# Nanobody side chains at the helical face of an integrase DNA-binding domain

The nanobody described here covers a mostly helical surface of an integrase DNA-binding domain-containing protein from Gammaproteobacteria. One helix presents acidic side chains, a short loop and the following helix offer nonpolar ones, and a polar loop lies beyond them. Every effect on binding reported below comes from computation rather than experiment, as does every structure.

Target sequence: MAILITQDRQVANLTPPEGKSRITVSVKSKVGSGLSVESRSGSQTKSWIYRPYLNGKQIKITLGSYPAMTLSQAREAHADALALVKQGIDPRYARKMATEKQQNEQMPIFSQL

Starting nanobody sequence: QVQLQESGGGLVQAGGSLRLSCAASERLDRDNVMGWYRQAPGKEREFVATINTGGNTIYADSVKGRFTISRDNAKNTVYLQMNSLKPEDTAVYYCAAIRLGGPRLKAYWGQGTQVTVSS

Backbone model:
């Protein structure tokens, strides 16, 4: 039995199975794969997660949280991150640089993946 | 949409220098990150250097101490000074502008300029 999120109501109702502390379920997206949502036992919020490969290594990008970020907004954030990754940009470091007044020059971009 | 135009590529012998320029067609917002990426034939595009509006820089380990990114805000231009060039630096060099608008993060690219380093 495969569960695939296609509708917002499925996200709202998503809970871990009995005996599990969390569940992660794939989310349908028109632009590609790797979008998922994670629900944790005891939490009202859920995490939008993207797990692409960059430079041969899988990385984890937390795009935002449900319900503050809706399914539609998560799909948009996923498309943006996917486009950056396809072009060799790590979205986590790009966002940090875009918001930071001062950055530590000793922080290697790719070795922290 | 900002348009980016690279220039300054060419053929150079190992140990030589080149200076790449990236001119923007419009003023860049203060939340832009400007950068250089490169792609050799048969390889993935790889990070070279970035500079944010505050002047903070990050370099790939492979170019630290040899390459310098800089920014002239009055001219909306970003530079990459490449010294002590090696044959492995041979690639198409792309300028990128990375804009953060709320939750959205988007990149804009130039067409690229070829750098060829001969031994």
């Amino acid at each position: 039995m495969a569960i695939l999120i296609t509708q917002d109501r499925q996200v709202a109702n998503l809970t871990p199975p009995e005996g599990k502390s969390r569940i992660t379920v794939s989310v349908k997206s028109k632009v590609g794969s790797g979008l998922s949502v994670e629900s944790r036992s005891g939490s009202q919020t859920k995490s939008w997660i993207y797990r692409p490969y960059l430079n041969g290594k899988q990385i984890k990008i937390t795009l935002g949280s449900y319900p503050a970020m809706t399914l539609s907004q998560a799909r948009e954030a996923h498309a943006d991150a996917l486009a950056l990754v396809k072009q060799g940009i790590d979205p986590r470091y790009a966002r940090k640089m875009a918001t930071e007044k001062q950055q530590n020059e000793q922080m290697p971009i790719f070795s922290q993946l | 949409q900002v348009q980016l135009q690279e220039s300054g590529g060419g053929l150079v012998q190992a140990g030589g220098s080149l200076r790449l320029s990236c001119a923007a067609s419009e003023r860049l917002d203060r939340d832009n990150v400007m950068g250089w990426y490169r792609q050799a034939p048969g390889k993935e595009r790889e990070f070279v250097a970035t500079i944010n509006t505050g002047g903070n820089t990050i370099y790939a380990d492979s170019v630290k101490g040899r390459f310098t990114i800089s920014r002239d805000n009055a001219k909306n231009t970003v530079y990459l000074q490449m010294n002590s060039l090696k044959p492995e630096d041979t690639a198409v060099y792309y300028c990128a502008a990375i804009r953060l608008g709320g939750p959205r993060l988007k990149a804009y690219w130039g067409q690229g300029t070829q750098v060829t380093v001969s031994s």

Residues are numbered sequentially along each chain, without an antibody numbering scheme. In the starting model, CDR3 of the binder places Arg104 against target Glu76 and Asp80, while its Ile98, Leu100 and Leu105 cover the target between Leu84 and Ala98. CDR1 and CDR2 gather around target Met97, and framework residues Tyr37 and Trp109 meet target Ile89. Each variant is compared with its parent sequence, the best design up to that point.

## The CDR loops along the target helices

Val33Leu + Leu100Lys is predicted to bind more weakly than the starting sequence, which remains the parent. Binder Val33 and Leu100 both touch target Ala98. In the variant, Leu33 lies against target Ala94 and Met97, and Lys100 finds no lasting partner. The binder shifts, losing hydrogen bonds from its Asn52 and its Pro103 backbone. Either the added bulk or the new charge could be responsible.

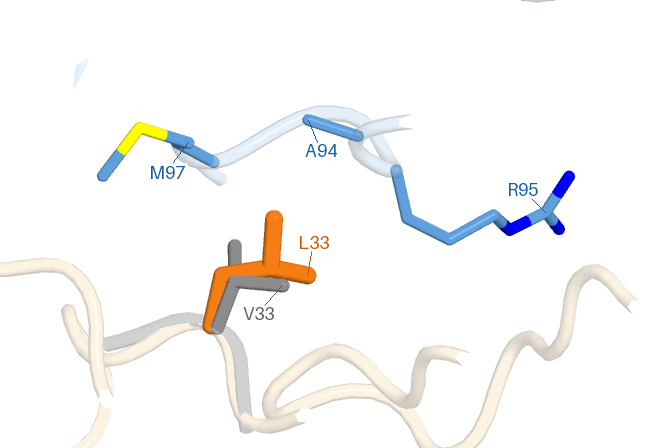
Val33Leu is shown with the old binder laid onto the new pose, the old side chain in gray, the new one in orange, and target Ala94, Arg95 and Met97 in blue. Here and below, any dashes link polar atoms that lie close in one sampled model; a bond that most other predictions lack is treated as absent in the text.

With Arg104Val, the nanobody is predicted to bind far more weakly, and the replacement is dropped. The CDR3 arginine forms salt bridges with target Glu76 and Asp80, which a short, uncharged valine cannot do. The variant cannot be placed reliably on the target, suggesting that this charge pairing helps anchor the loop.

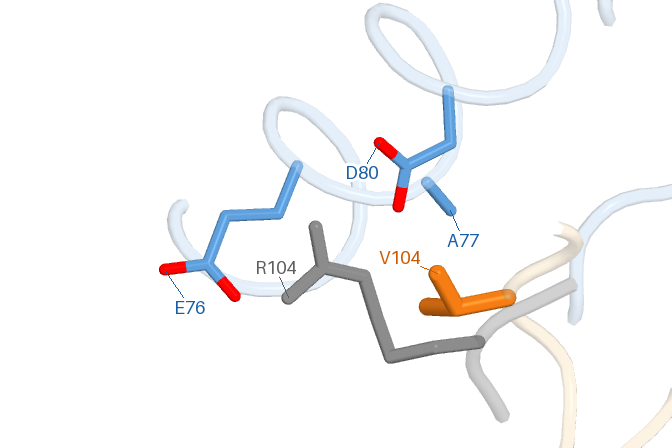
Arg104Val is shown beside target Glu76, Ala77 and Asp80.

The Leu100Phe variant is predicted to bind more weakly and is set aside. Binder Leu100 rests on target Ala98, whereas the phenylalanine variant yields no dependable model of the complex. A rigid ring may fit less readily than leucine against this helix, although there are no new contacts to confirm it.

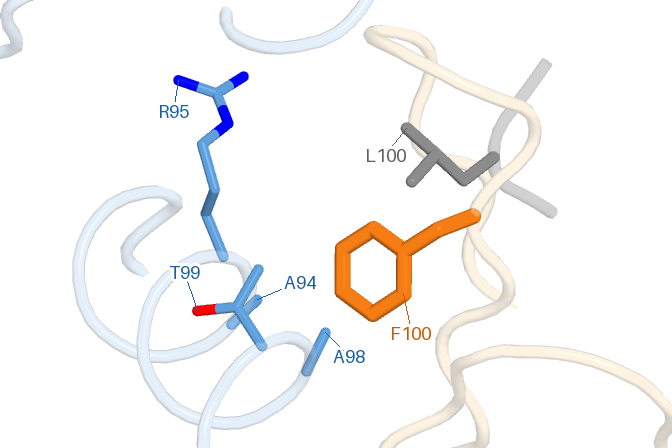
Leu100Phe is shown with target Ala94, Arg95, Ala98 and Thr99.

Asn52Met + Leu105Tyr is predicted to bind far more weakly, so the parent stands. Binder Asn52 hydrogen-bonds to the target backbone at Met97 and Glu100, and Leu105 sits among target Leu84, Pro91, Ala94 and Arg95. Methionine lacks the hydrogen-bonding amide, and tyrosine may be too large for the leucine's site. The variant's position is uncertain, and the two effects cannot be separated.

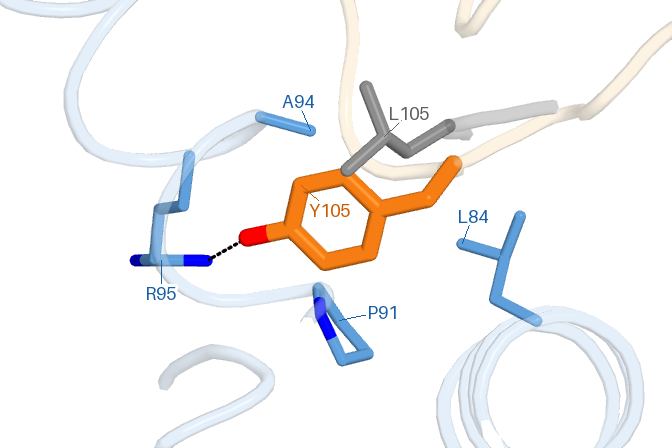
Leu105Tyr is shown among target Leu84, Pro91, Ala94 and Arg95.

## The CDR2 flank and the first half of CDR3

Ile58Leu is predicted to bind more tightly, and this variant becomes the parent sequence. In CDR2, Ile58 touches target Met97 and Ile109, while leucine keeps only Met97 as the binder shifts. The differently branched side chain may suit the shifted arrangement, but the contacts alone do not explain the gain.

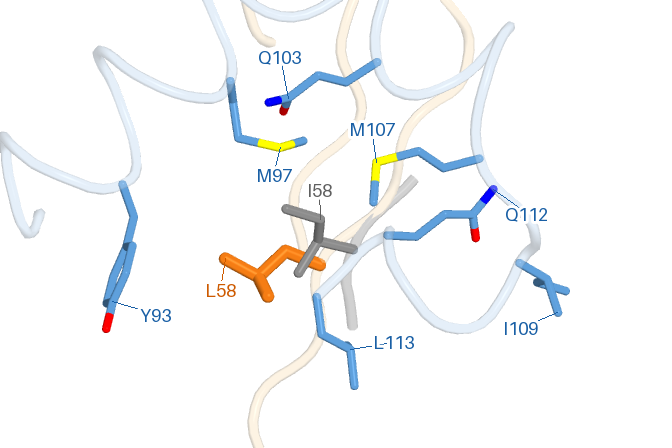
Ile58Leu is shown with nearby target residues, including Tyr93, Met97, Met107 and Ile109.

With Gly102Lys, the binder is predicted to bind far more weakly, and glycine is retained. This CDR3 glycine only grazes target Arg95, and the lysine variant has no well-defined placement. One possibility is that an extra positive charge is unfavorable so near target Arg95 and the binder's own Arg104.

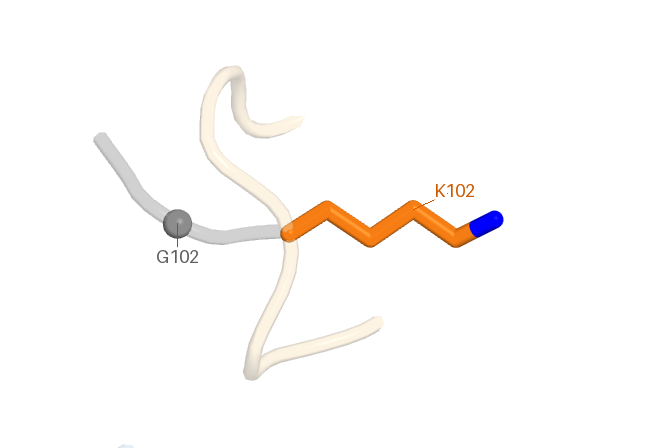
Gly102Lys is shown with the variant laid onto the earlier design's pose and no target residue close enough to draw.

The Gly101Thr variant is predicted to bind more tightly and is carried forward. Neither residue at this CDR3 position makes a persistent target contact, and binder Arg104 loses some packing against target Glu76, so the contacts do not account for the result. Threonine allows fewer backbone conformations than glycine and might steady the loop.

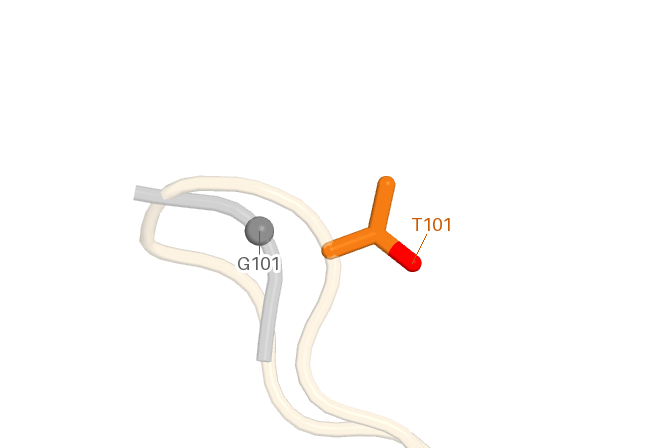
Gly101Thr is shown with no target residue near enough to be drawn.

Ile98Val is predicted to bind more weakly, leaving the parent unchanged. Binder Ile98 spans target Ile89 and Ala94, but valine, one carbon smaller, reaches only Ile89. Binder Leu105 also loses Ala94. New contacts from binder Arg104 to target Glu76 and from the Leu105 backbone to target Asp80 apparently do not make up for the thinner nonpolar packing.

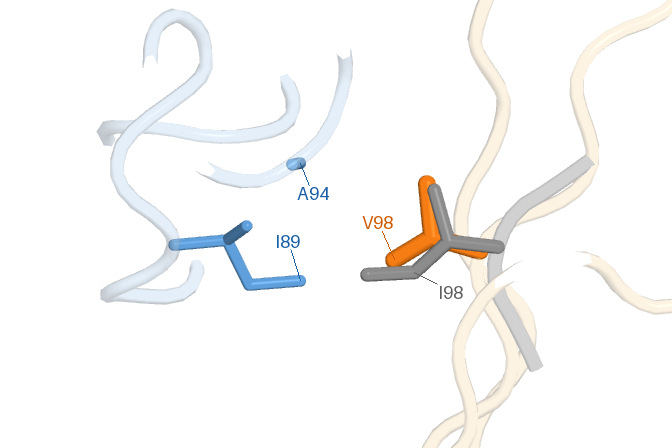
Ile98Val is shown next to target Ile89 and Ala94.

Leu58Glu leaves predicted binding about the same and is not adopted. In the current parent, binder Leu58 touches target Tyr93 and Met97, and glutamate retains the Met97 contact. Its methylene groups may supply enough packing at a position that seems able to accommodate a charge.

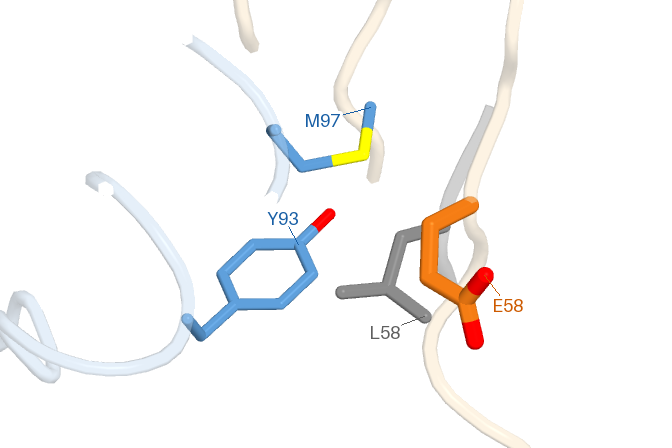
Leu58Glu is shown alongside target Tyr93 and Met97.

## The acidic helix and the CDR1 and CDR2 rim

Asp31Ile + Pro103Tyr is predicted to bind more tightly, and both replacements enter the parent sequence. Binder position 31, in CDR1, has no stable target contact before or after. In CDR3, Pro103 offers a backbone hydrogen bond to target Arg95, whereas Tyr103 lies against target Met69, Gln73 and Glu76 and hydrogen-bonds to Glu76.

Elsewhere, binder Asn32 gains a hydrogen bond to the target Ala98 backbone, Arg104 regains its packing against target Glu76, and the Leu105 backbone bonds to target Asp80. Tyrosine's broad ring and polar tip plausibly suit this partly polar surface, but neither replacement is tested alone, so the gain belongs to the pair.

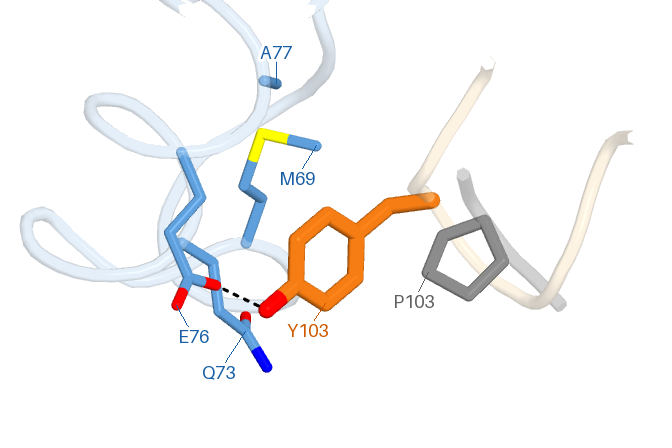
Pro103Tyr is shown with target Met69, Gln73, Glu76 and Ala77.

The Asn32Ser variant is predicted to bind about as tightly as its parent, which is kept. Serine still touches target Ala98 but lacks the asparagine's hydrogen bond to that residue's backbone, and binder Leu105 trades target Ala94 for Pro91. This CDR1 hydrogen bond therefore appears to contribute little.

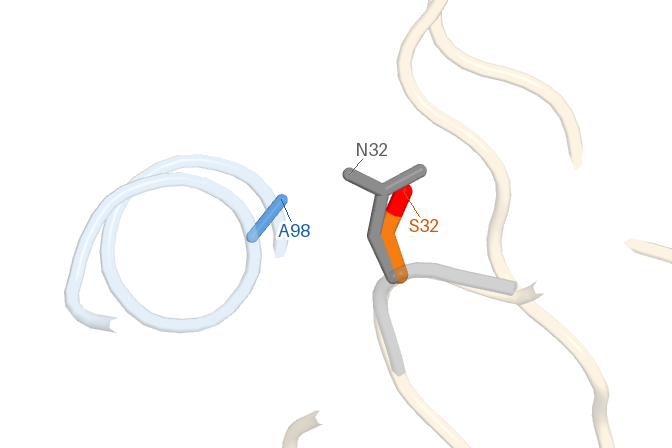
Asn32Ser is shown beside target Ala98.

Gly54Gln + Lys106Ile makes no appreciable difference to predicted binding and is not carried forward. Binder Gly54 only brushes target Gln102, while glutamine packs against target Lys101 and Gln102. At binder position 106, isoleucine touches target Asp80 as lysine does. The hydrogen bonds from binder Asn32 and the Leu105 backbone disappear, perhaps offsetting the added packing.

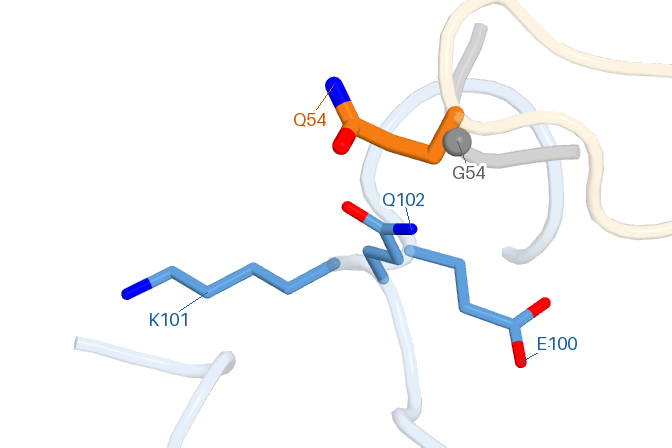
Gly54Gln is shown near target Glu100, Lys101 and Gln102.

With Tyr103Ser + Arg104Tyr, the nanobody is predicted to bind more weakly, and both replacements are dropped. Ser103 gives up the contacts with target Met69, Gln73 and Glu76 for a backbone hydrogen bond to target Arg95. Tyr104 still touches target Asp80 but cannot form salt bridges. Binder Ile98, Leu105 and Lys106 also lose contacts, although framework Glu44 gains a hydrogen bond to the target Asn55 backbone. A poorer match to the acidic helix is the likely cause.

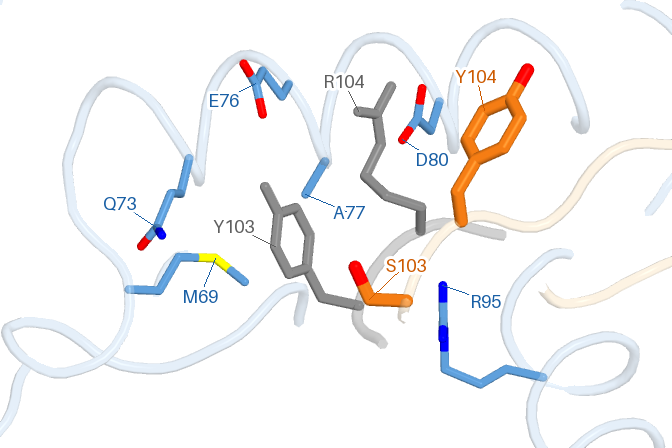
Tyr103Ser + Arg104Tyr is shown with target Met69, Gln73, Glu76, Ala77, Asp80 and Arg95.

## The surroundings of target Met97 and the CDR3 tip

Leu58Ile, which restores the starting residue, is predicted to bind about as tightly as the parent, so leucine stays. Both side chains touch target Met97. The earlier advantage of leucine does not reappear here, suggesting that it depends on the surrounding sequence or on how the binder sits.

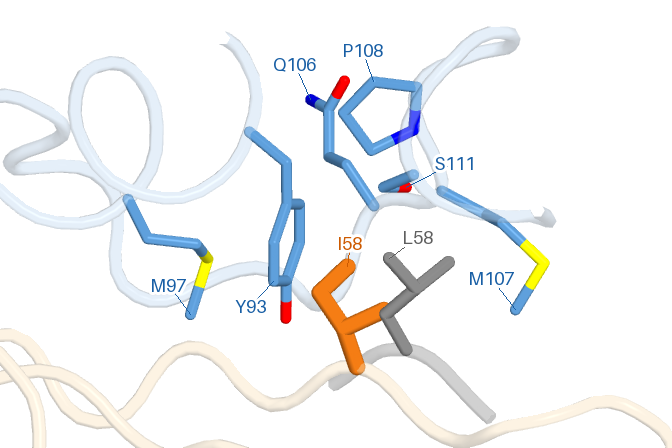
Leu58Ile is shown with nearby target residues, including Tyr93, Met97, Met107 and Pro108.

For Asn32Glu + Gly102Leu, predicted binding is essentially unchanged, and the parent is retained. Binder Glu32 keeps the packing against target Ala98 without the hydrogen bond, and position 102 has no steady partner as either glycine or leucine. Glycine is thus dispensable in this setting. That fits a charge-based explanation for Gly102Lys, although the two variants have different parents.

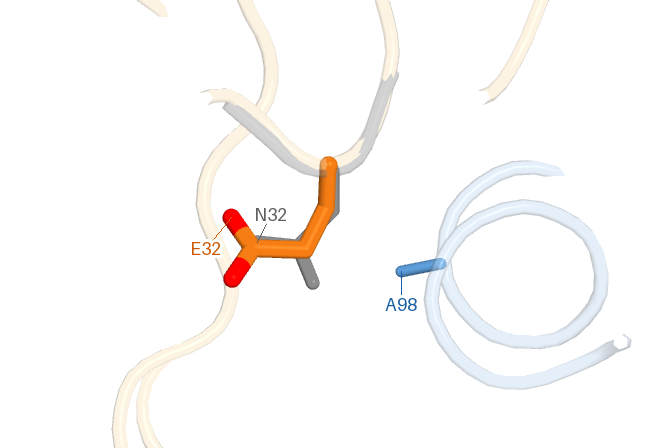
Asn32Glu is shown next to target Ala98.

Thr50Lys + Tyr103Phe is predicted to bind more weakly and is set aside. In CDR2, Lys50 packs against target Met97, which threonine scarcely reaches. Phe103 keeps the tyrosine's packing and adds target Ala77 and a backbone hydrogen bond to target Arg95, but it has no hydroxyl to offer Glu76. Binder Ile98 also loses target Ile89 and Ala94. The missing hydroxyl, a lysine disturbing the nonpolar patch, or both could explain the decline.

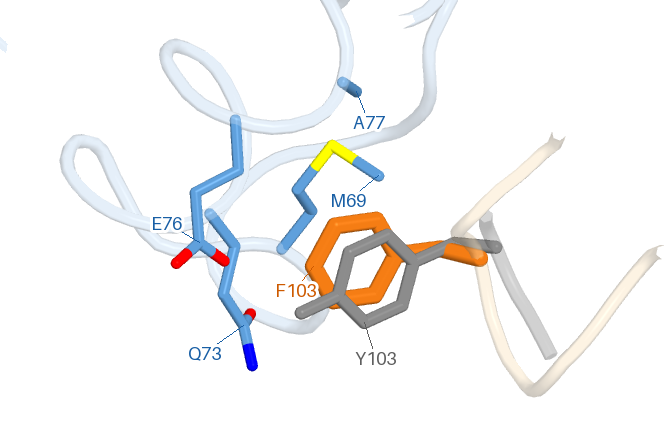
Tyr103Phe is shown with target Met69, Gln73, Glu76 and Ala77.

Ile51Met + Gly54Asn is predicted to bind much as the parent does and is not adopted. Binder position 51 only skims target Met97 with either side chain, and the faint contact at position 54 moves from target Gln102 to Glu100. Both CDR2 positions appear peripheral to the interface.

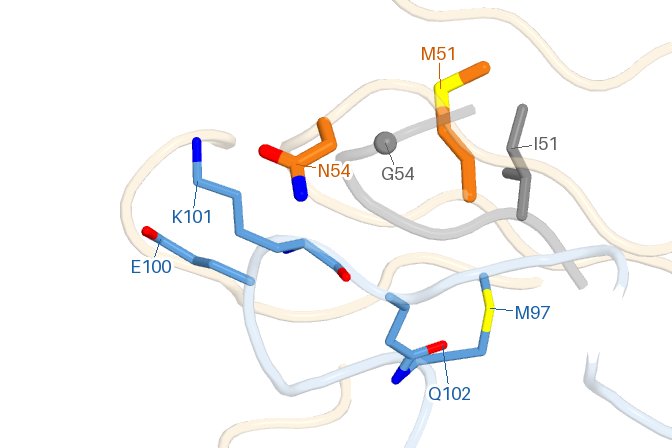
Ile51Met + Gly54Asn is shown near target Met97, Glu100, Lys101 and Gln102.

## The interface as a whole

The best design of the series carries Asp31Ile + Ile58Leu + Gly101Thr + Pro103Tyr. It is predicted to bind far more tightly than the starting nanobody, and its interface is modelled with confidence.

Final nanobody sequence: QVQLQESGGGLVQAGGSLRLSCAASERLDRINVMGWYRQAPGKEREFVATINTGGNTLYADSVKGRFTISRDNAKNTVYLQMNSLKPEDTAVYYCAAIRLTGYRLKAYWGQGTQVTVSS

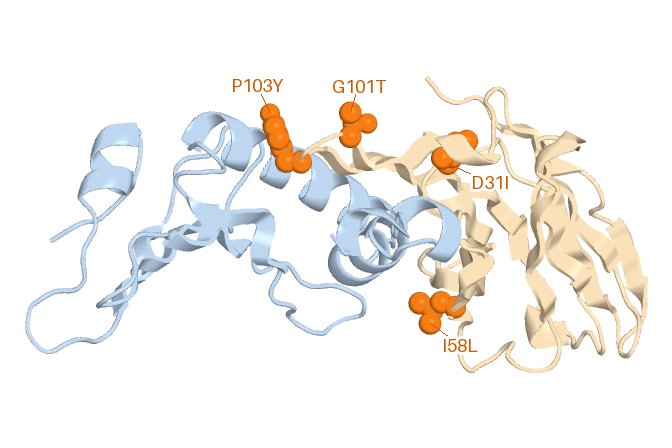
The whole final complex is shown with the target in pale blue, the binder in pale orange, and the side chains that differ from the start as orange spheres.

The predictions favor a binder whose CDR3 engages both the acidic helix and the adjoining nonpolar patch. On the acidic side, they favor arginine at binder position 104 to pair with target Glu76 and Asp80. They also point to tyrosine at 103, for packing and a hydrogen bond to Glu76, although all the evidence for that position comes from paired replacements.

On the nonpolar side, the favored binder side chains are aliphatic and closely fitted: Ile98 across target Ile89 and Ala94, Leu100 on target Ala98 and, less directly tested, Leu105 beside target Leu84. Binder Val33 and the hydrogen-bonding amide of Asn52 hold target Met97, while the unvaried framework residues Tyr37 and Trp109 cover target Ile89. Threonine is preferred to glycine at binder position 101, and positions 32, 54 and 58 accept several kinds of side chain.

The predictions argue against removing the positive charge at binder position 104, adding lysine at 102, shortening Ile98 or placing phenylalanine at 100. With less certainty, because these changes occur only in pairs, they also disfavor larger side chains at 33 and 105, lysine at 50 or 100, and loss of the hydrogen-bonding groups at 52 and 103.